# Reading a minibinder's interface with a DUF3024 protein

The starting design is a helical minibinder of 85 residues that lays its first helix against the target, a DUF3024 domain-containing protein from Bacteroidota. No experiment stands behind these structures or binding outcomes; all are computed predictions.

Target sequence: MEKKKIDINDKILKAFIEQIRPNDLEVRKEIDIGYSWDGSIALLYEIRPQWNKPENILHHEFAKIRYYKSRGEWNLYWMRGNGNWEAYEPYPVATHLKKLLEEISKDTYGCFFG

Starting design: QRPRKDYSEQDAKALARLLRRRFRSRQRYRRESGASEEEAAAGRALDISLLEGLREALLDAAIADPEVGRRGAQQALDWIEELRQ

This is the structural model for those sequences.
């Protein structure tokens, strides 16, 4: 059996999501926050049932964070209303993942939780 | 009728987002499908009822964290006023 490798970035993302998702379990049934991480790209998304078809669970991606190994840099994107990703101009690049998560949490311009 | 719940700041923010999404989805559905005025009014009344409950919860939260609670409560009030127009 192959030994599992610890992924520090996954742990950072998981902890961040737990800090911002609702605490109440009944609220989570109506709206929650999740993420995916593939080693290079993190996607943060809102999870909620469609209001008129509650069996249909929607994942609305609102933030993308991409790691560029060659540069040692993280890039932050937000989801435009037209469905396109756009660089987050107020703070598009950082050397530490946590800095971009702080900017998402602040959401100064309403781009992520809007 | 229901026991009072202690919502966290995260709960209040999440509920505000939920109601905003539902409001926008109902508006789009009404425009695109020609939904009856009765259906639209019932949806607005339900959203207002939920926003009133959320506003009350956010005011309770303001006792513990006044800045967050007051901002959230004002936001809920602004949405109630928008729905009533």
């Amino acid at each position: 059996m192959e030994k599992k490798k610890i992924d520090i970035n996954d742990k950072i993302l998981k902890a961040f999501i737990e800090q911002i998702r609702p605490n109440d379990l009944e609220v989570r049934k109506e709206i929650d926050i999740g993420y995916s991480w593939d080693g290079s790209i993190a996607l943060l998304y809102e999870i909620r049932p469609q209001w008129n078809k509650p069996e249909n669970i929607l994942h609305h991606e609102f933030a993308k964070i991409r790691y560029y190994k060659s540069r040692g840099e993280w890039n932050l994107y937000w989801m435009r209303g037209n469905g396109n990703w756009e660089a987050y101009e107020p703070y598009p690049v950082a050397t530490h993942l946590k800095k971009l998560l702080e900017e998402i949490s602040k959401d100064t311009y309403g781009c992520f939780f809007g | 009728q229901r026991p009072r719940k202690d919502y966290s700041e995260q709960d209040a923010k999440a509920l505000a987002r939920l109601l905003r999404r539902r409001f926008r989805s109902r508006q789009r559905y009404r425009r695109e499908s020609g939904a009856s005025e009765e259906e639209a009014a019932a949806g607005r009344a339900l959203d207002i009822s939920l926003l009133e409950g959320l506003r009350e919860a956010l005011l309770d939260a303001a006792i513990a964290d006044p800045e967050v609670g007051r901002r959230g409560a004002q936001q809920a009030l602004d949405w109630i006023e928008e729905l009533r127009q």

The binder's opening loop and first helical turns meet the target from Gln19 to Val27. The middle of that helix, rich in arginine, faces the target's Glu30, Ile31, Glu46, Arg48 and C-terminus, and the far end reaches target Trp51. Each step is compared with the parent sequence, meaning the best design so far. Substitutions always refer to the binder.

## Along the first helix

The first step pairs Q10T with R21N. Binder Gln10 touches target Ile20 and hydrogen-bonds to the backbone of target Gln19, while binder Arg21 forms a salt bridge with target Glu46 and lies against target Arg48. If both substitutions are made, the binder is predicted to bind far worse. No reliable pose emerges, so contacts cannot tell us which is responsible.

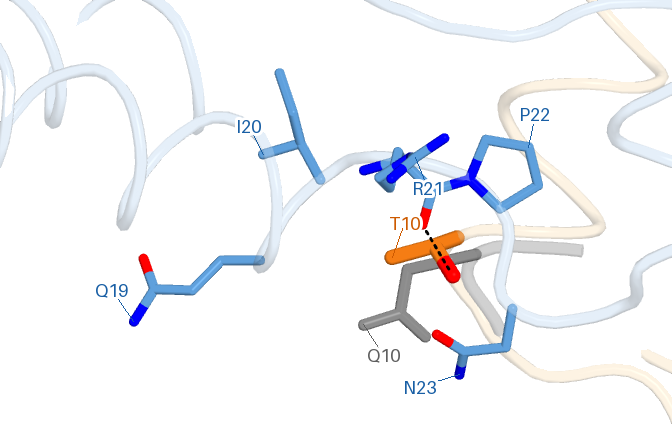
Q10T is shown with the old side chain in gray, the new one in orange and target Gln19 through Asn23 in blue. Each close-up shows one of several predicted models, with close polar atoms joined by dashes; the text goes by what most predictions agree on, which may be fewer bonds.

Next come L18M and R26F, where binder Leu18 rests on target Glu30 and Ile31, and binder Arg26 on target Trp51. Predicted binding resembles that of the parent sequence. Both new side chains keep the same partners, methionine plausibly being a close stand-in for leucine.

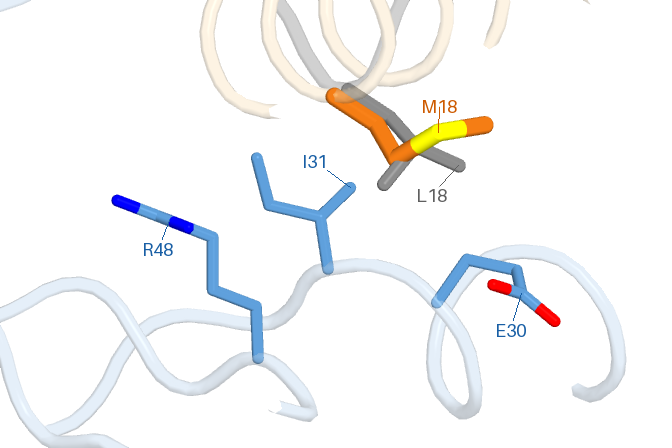
L18M appears with target Glu30, Ile31 and Arg48.

L15M changes a leucine lying against target Val27. When you put it into the binder, computed affinity holds. Methionine covers the same valine, suggesting that either nonpolar side chain serves.

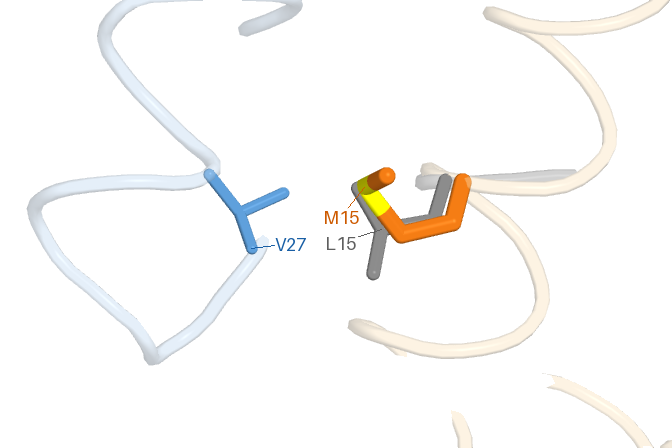
L15M is drawn beside target Val27.

R17I replaces an arginine that pairs with target Glu46 and leans on target Phe113. The affinity prediction comes back flat. Isoleucine loses the salt bridge but touches target Ile31 as well as Phe113, so nonpolar contact may compensate.

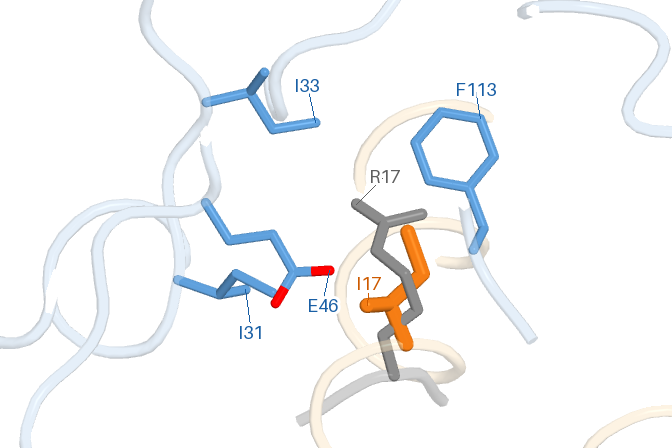
R17I sits among target Ile31, Ile33, Glu46 and Phe113.

Another step combines R20L with R21N. Binder Arg20 hydrogen-bonds to the backbone of target Gly114, and binder Arg21 bridges to target Glu46. It seems from the prediction that this variant binds far less strongly than the parent sequence, which is still the starting design. Again the binder cannot be placed reliably. Both pairs with this result contain R21N, which casts suspicion on it without isolating it.

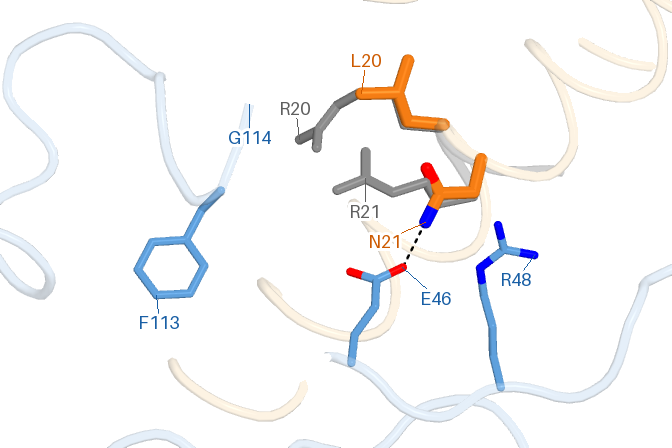
R21N and R20L appear with target Glu46, Arg48, Phe113 and Gly114.

## Around target Trp51

S25D and Y29W alter a serine and a tyrosine that both touch target Trp51. Together they seem to enhance predicted affinity greatly, and the variant becomes the parent sequence. Both new residues keep that contact, and binder Asp25 adds a salt bridge with target Arg48. The carboxylate may ease the crowding of positive charge between that arginine and binder Arg21, while tryptophan offers a broader ring for packing. Their separate contributions are unknown.

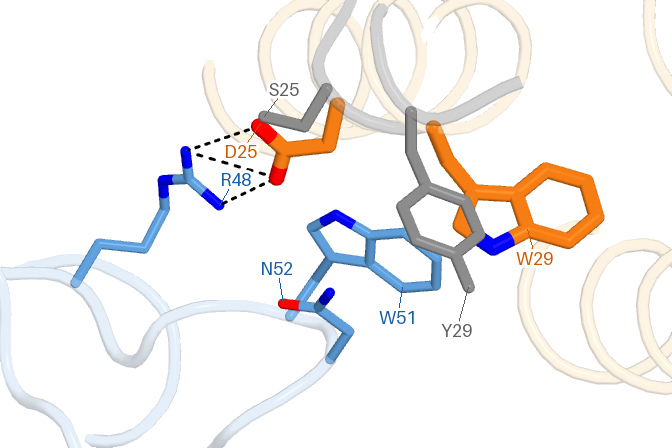
S25D and Y29W are shown with target Arg48, Trp51 and Asn52.

R26Y changes an arginine that now has no lasting contact with the target. If this substitution is made, the binder is expected to bind better, and it is carried forward. Binder Tyr26 settles against target Trp51, as does Leu46 from the binder's second helix. An uncharged neighbor probably helps enclose the ring. Phenylalanine here brought no gain earlier, but it came with L18M and in a different parent sequence.

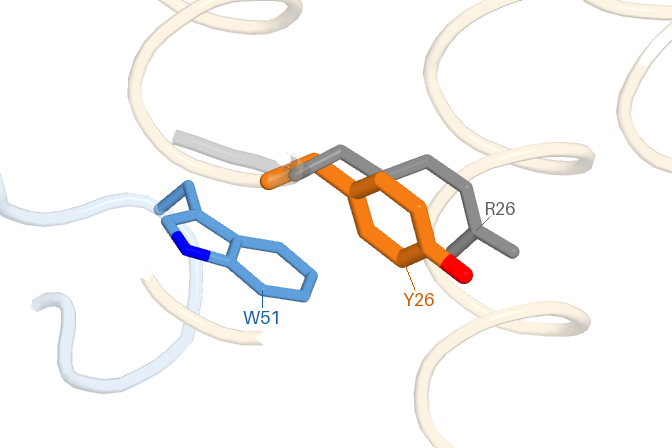
R26Y is drawn beside target Trp51.

D47A, in the second helix, replaces an aspartate that only grazes target Trp51. Modelled binding surpasses that of the parent sequence, so the substitution is kept. Alanine hardly reaches the target either, but binder Leu50 now meets target Trp51. Removing a charge may let this helix settle against the ring, and alanine also favors helical structure.

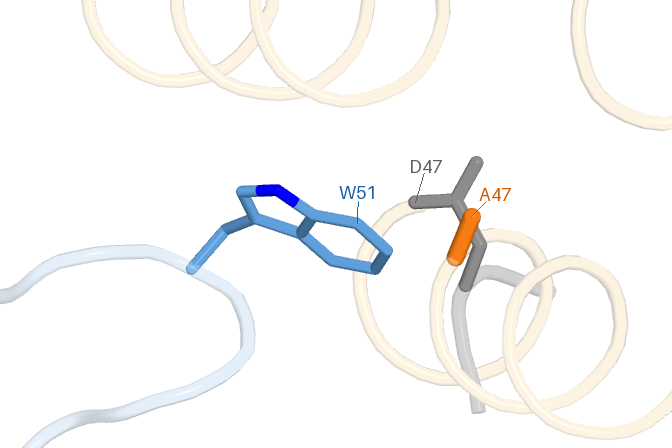
D47A appears near target Trp51.

## The middle of the helix and the opening loop

R17V changes an arginine that, in this parent sequence, rests on target Ile31 and Phe113 without its earlier salt bridge. When you put valine there, predicted affinity holds. The shorter side chain reaches only target Ile31, which suggests the other contact is dispensable.

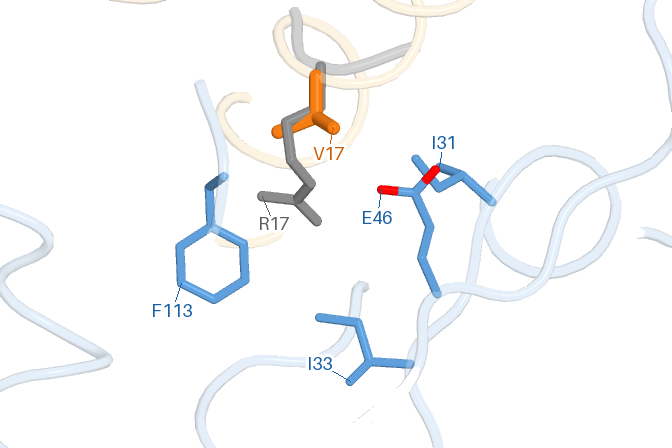
R17V is shown with target Ile31, Ile33, Glu46 and Phe113.

R17L replaces the same arginine over target Ile31 and Phe113. The computed affinity reads as level. Leucine keeps both contacts, so arginine probably serves here mainly through its hydrocarbon stem.

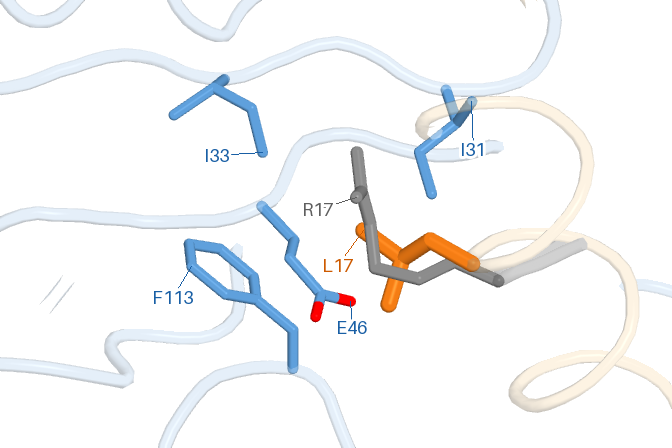
R17L sits among target Ile31, Ile33, Glu46 and Phe113.

In the opening loop, K5R swaps a lysine paired with target Asp24. It seems that the modelled variant binds about as strongly as the parent sequence. Arginine preserves the charge and the salt bridge, and its added contact with target Glu26 brings no evident benefit.

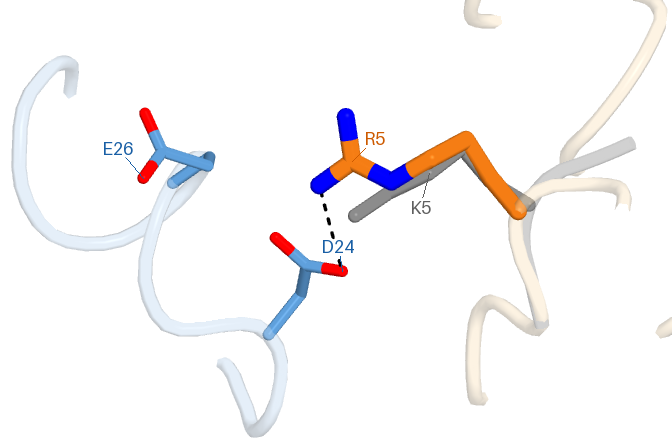
K5R appears with target Asp24 and Glu26.

D11T and L18W come together. Binder Asp11 hydrogen-bonds to the backbone of target Asn23 and Asp24, and binder Leu18 lies on target Glu30 and Ile31. The pair seems to diminish predicted affinity sharply. Those contacts survive and threonine even adds some, but binder Tyr7 leaves target Val27 and binder Gln10 leaves target Ile20. Tryptophan's bulk or threonine's branching may shift how the helix sits.

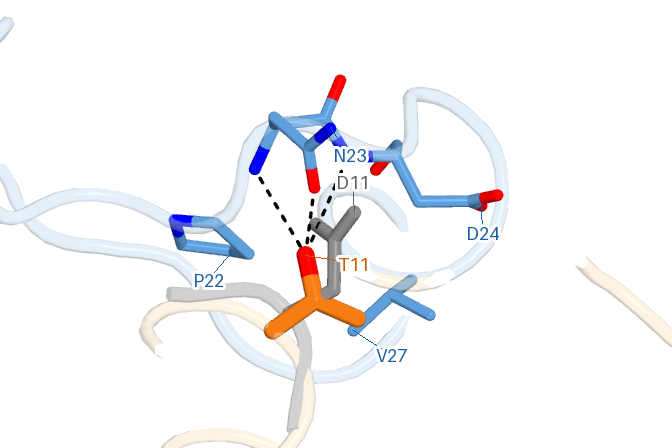
D11T is shown with target Pro22, Asn23, Asp24 and Val27.

L18F and R20K change that same leucine and an arginine now hydrogen-bonded to the backbone of target Phe113. If both are made, the binder is predicted to bind far worse. Phenylalanine keeps leucine's partners, but lysine loses the hydrogen bond. Binder Arg21 also loses its bond to target Gly114, and binder Arg22 leaves target Glu30 for the like-charged target Arg48. A ring may fit poorly at position 18, though the lysine could equally be responsible.

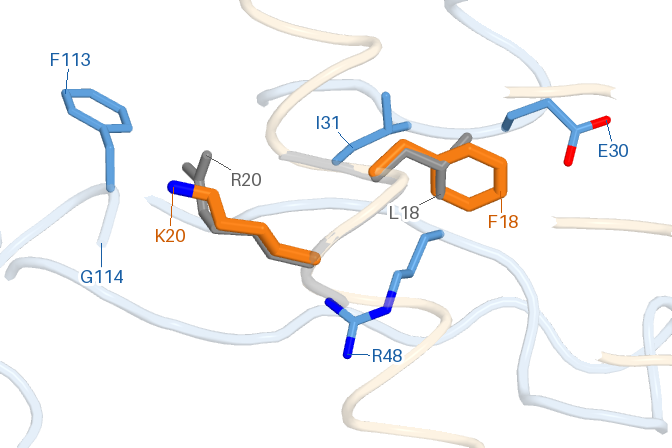
L18F and R20K appear with target Glu30, Ile31, Arg48, Phe113 and Gly114.

L15M returns in the current parent sequence, where the leucine still touches target Val27. The variant's computed binding resembles the parent's. Methionine again keeps the contact, apparently doing the same nonpolar job.

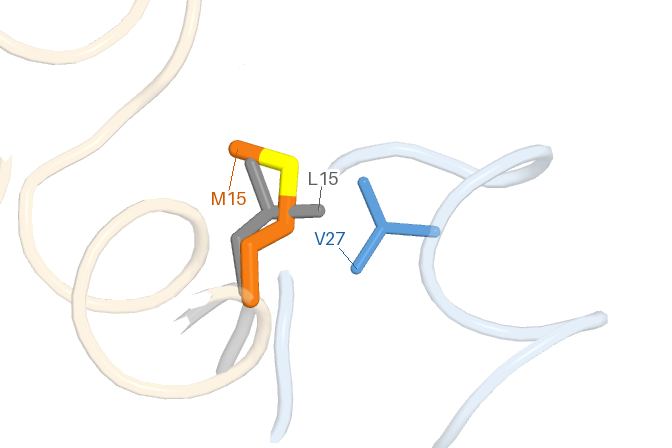
L15M is shown against target Val27.

R17I, at the contact with target Ile31 and Phe113, is now paired with R70E, at a third-helix position with no regular target partner. When you put both in, expected affinity holds. Isoleucine retains both contacts and the glutamate stays off the interface, which probably explains why reversing that charge matters little.

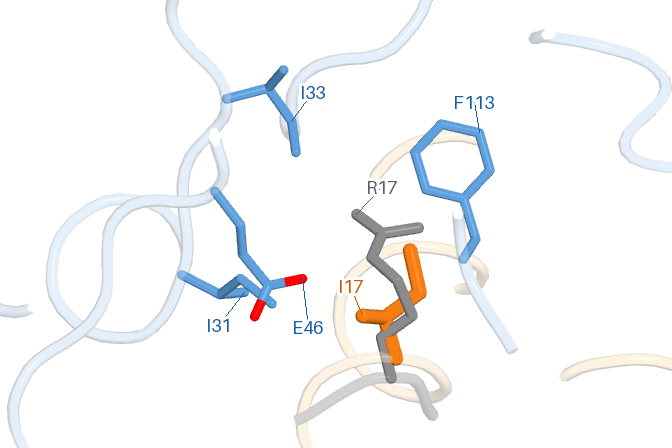
R17I is drawn with target Ile31, Ile33, Glu46 and Phe113.

## Across the face, from target Asn23 to Trp51

R17L and R22T replace the arginine on target Ile31 and Phe113 and the one salt-bridged to target Glu30. The affinity prediction is essentially unchanged. Leucine keeps its position's contacts and adds target Glu46, while threonine merely brushes target Trp51. The lost bridge appears to be worth little, as is common for ion pairs exposed to water.

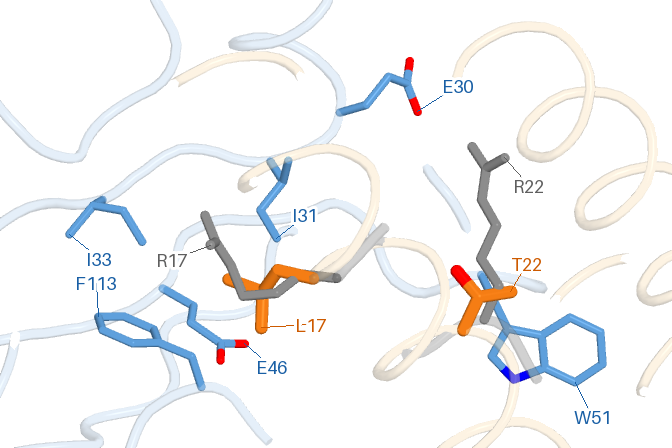
R17L and R22T appear with target Glu30, Ile31, Glu46, Trp51 and Phe113.

Y26I replaces the tyrosine lying against target Trp51. It seems from the prediction that this variant binds about as strongly as the parent sequence. Isoleucine maintains the contact, although binder Asp25 slips off that ring. Nonpolar bulk, aromatic or not, may be enough here.

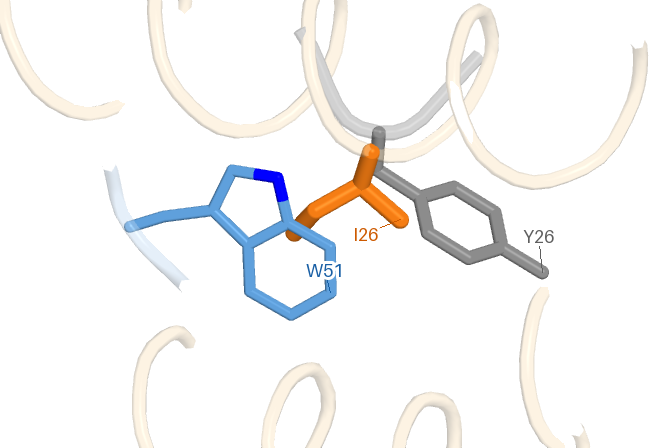
Y26I is drawn beside target Trp51.

R17A and R22E revisit the arginine on target Ile31 and Phe113 and the one paired with target Glu30. They seem to leave modelled affinity intact. Alanine scarcely reaches target Ile31, and the glutamate touches target Trp51 while sitting near the like charge of target Glu30. Tolerance of such changes suggests that neither arginine is essential.

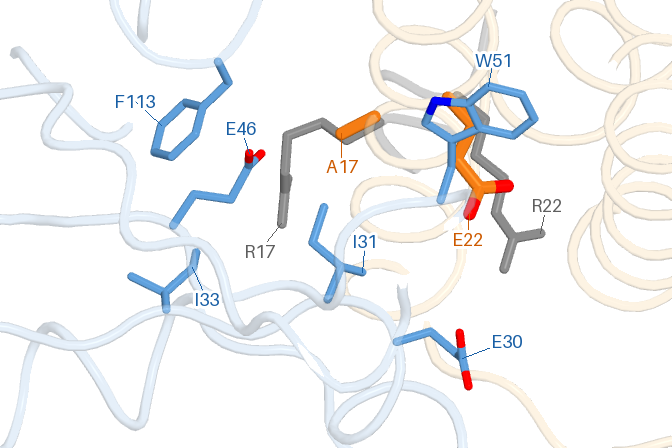
R17A and R22E are shown with target Glu30, Ile31, Trp51 and Phe113.

D11N and Y26M alter the aspartate bonded to the backbone of target Asn23 and Asp24, and the tyrosine on target Trp51. If both are made, the binder is expected to bind worse. Asparagine keeps the hydrogen bonds and methionine keeps the ring contact. However, binder Tyr7 loses target Asp24 and Val27, and binder Ser8 loses its hydrogen bond to target Asn23. The same tyrosine lost contact in the D11T pair, hinting that aspartate helps position the opening loop, though Y26M may contribute to the decline.

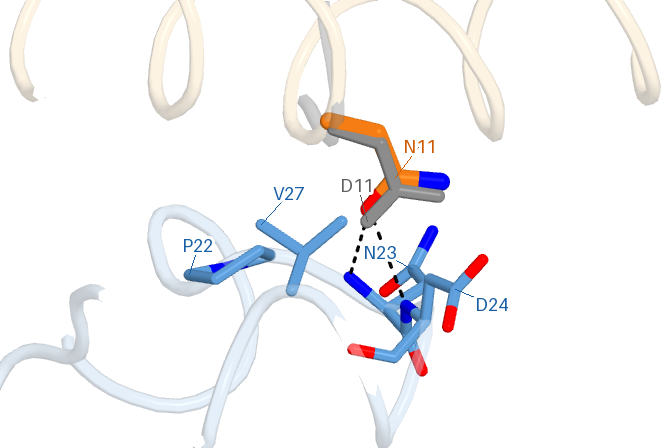
D11N appears with target Pro22, Asn23, Asp24 and Val27.

## The interface as a whole

The best-ranked design carries S25D, R26Y, Y29W and D47A. Its interface is modelled with confidence, and it is predicted to bind far better than the starting design.

Final design: QRPRKDYSEQDAKALARLLRRRFRDYQRWRRESGASEEEAAAGRALAISLLEGLREALLDAAIADPEVGRRGAQQALDWIEELRQ

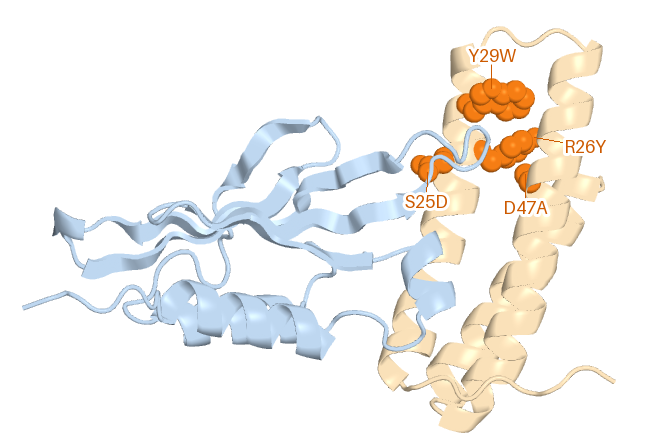
The final complex shows the target in pale blue, the binder in pale orange and the side chains that differ from the start as orange spheres.

The predictions favor a binder that surrounds target Trp51 with nonpolar surface and offers target Arg48 a negative charge. On the binder, that means Asp25 together with Trp29, tyrosine or isoleucine at 26, and alanine rather than aspartate at 47, with Leu46 and Leu50 completing the patch.

They also favor keeping binder Asp11 against the target's loop backbone, a flexible nonpolar residue such as leucine at 18, and arginines at 20 and 21 near the target's C-terminus and Glu46. Avoid rings at binder position 18 and replacements at 11, 20 and especially 21, remembering that these cautions all rest on paired substitutions. Binder position 5 accepts lysine or arginine, 15 accepts leucine or methionine, and 17 and 22 can give up their positive charges with little predicted effect.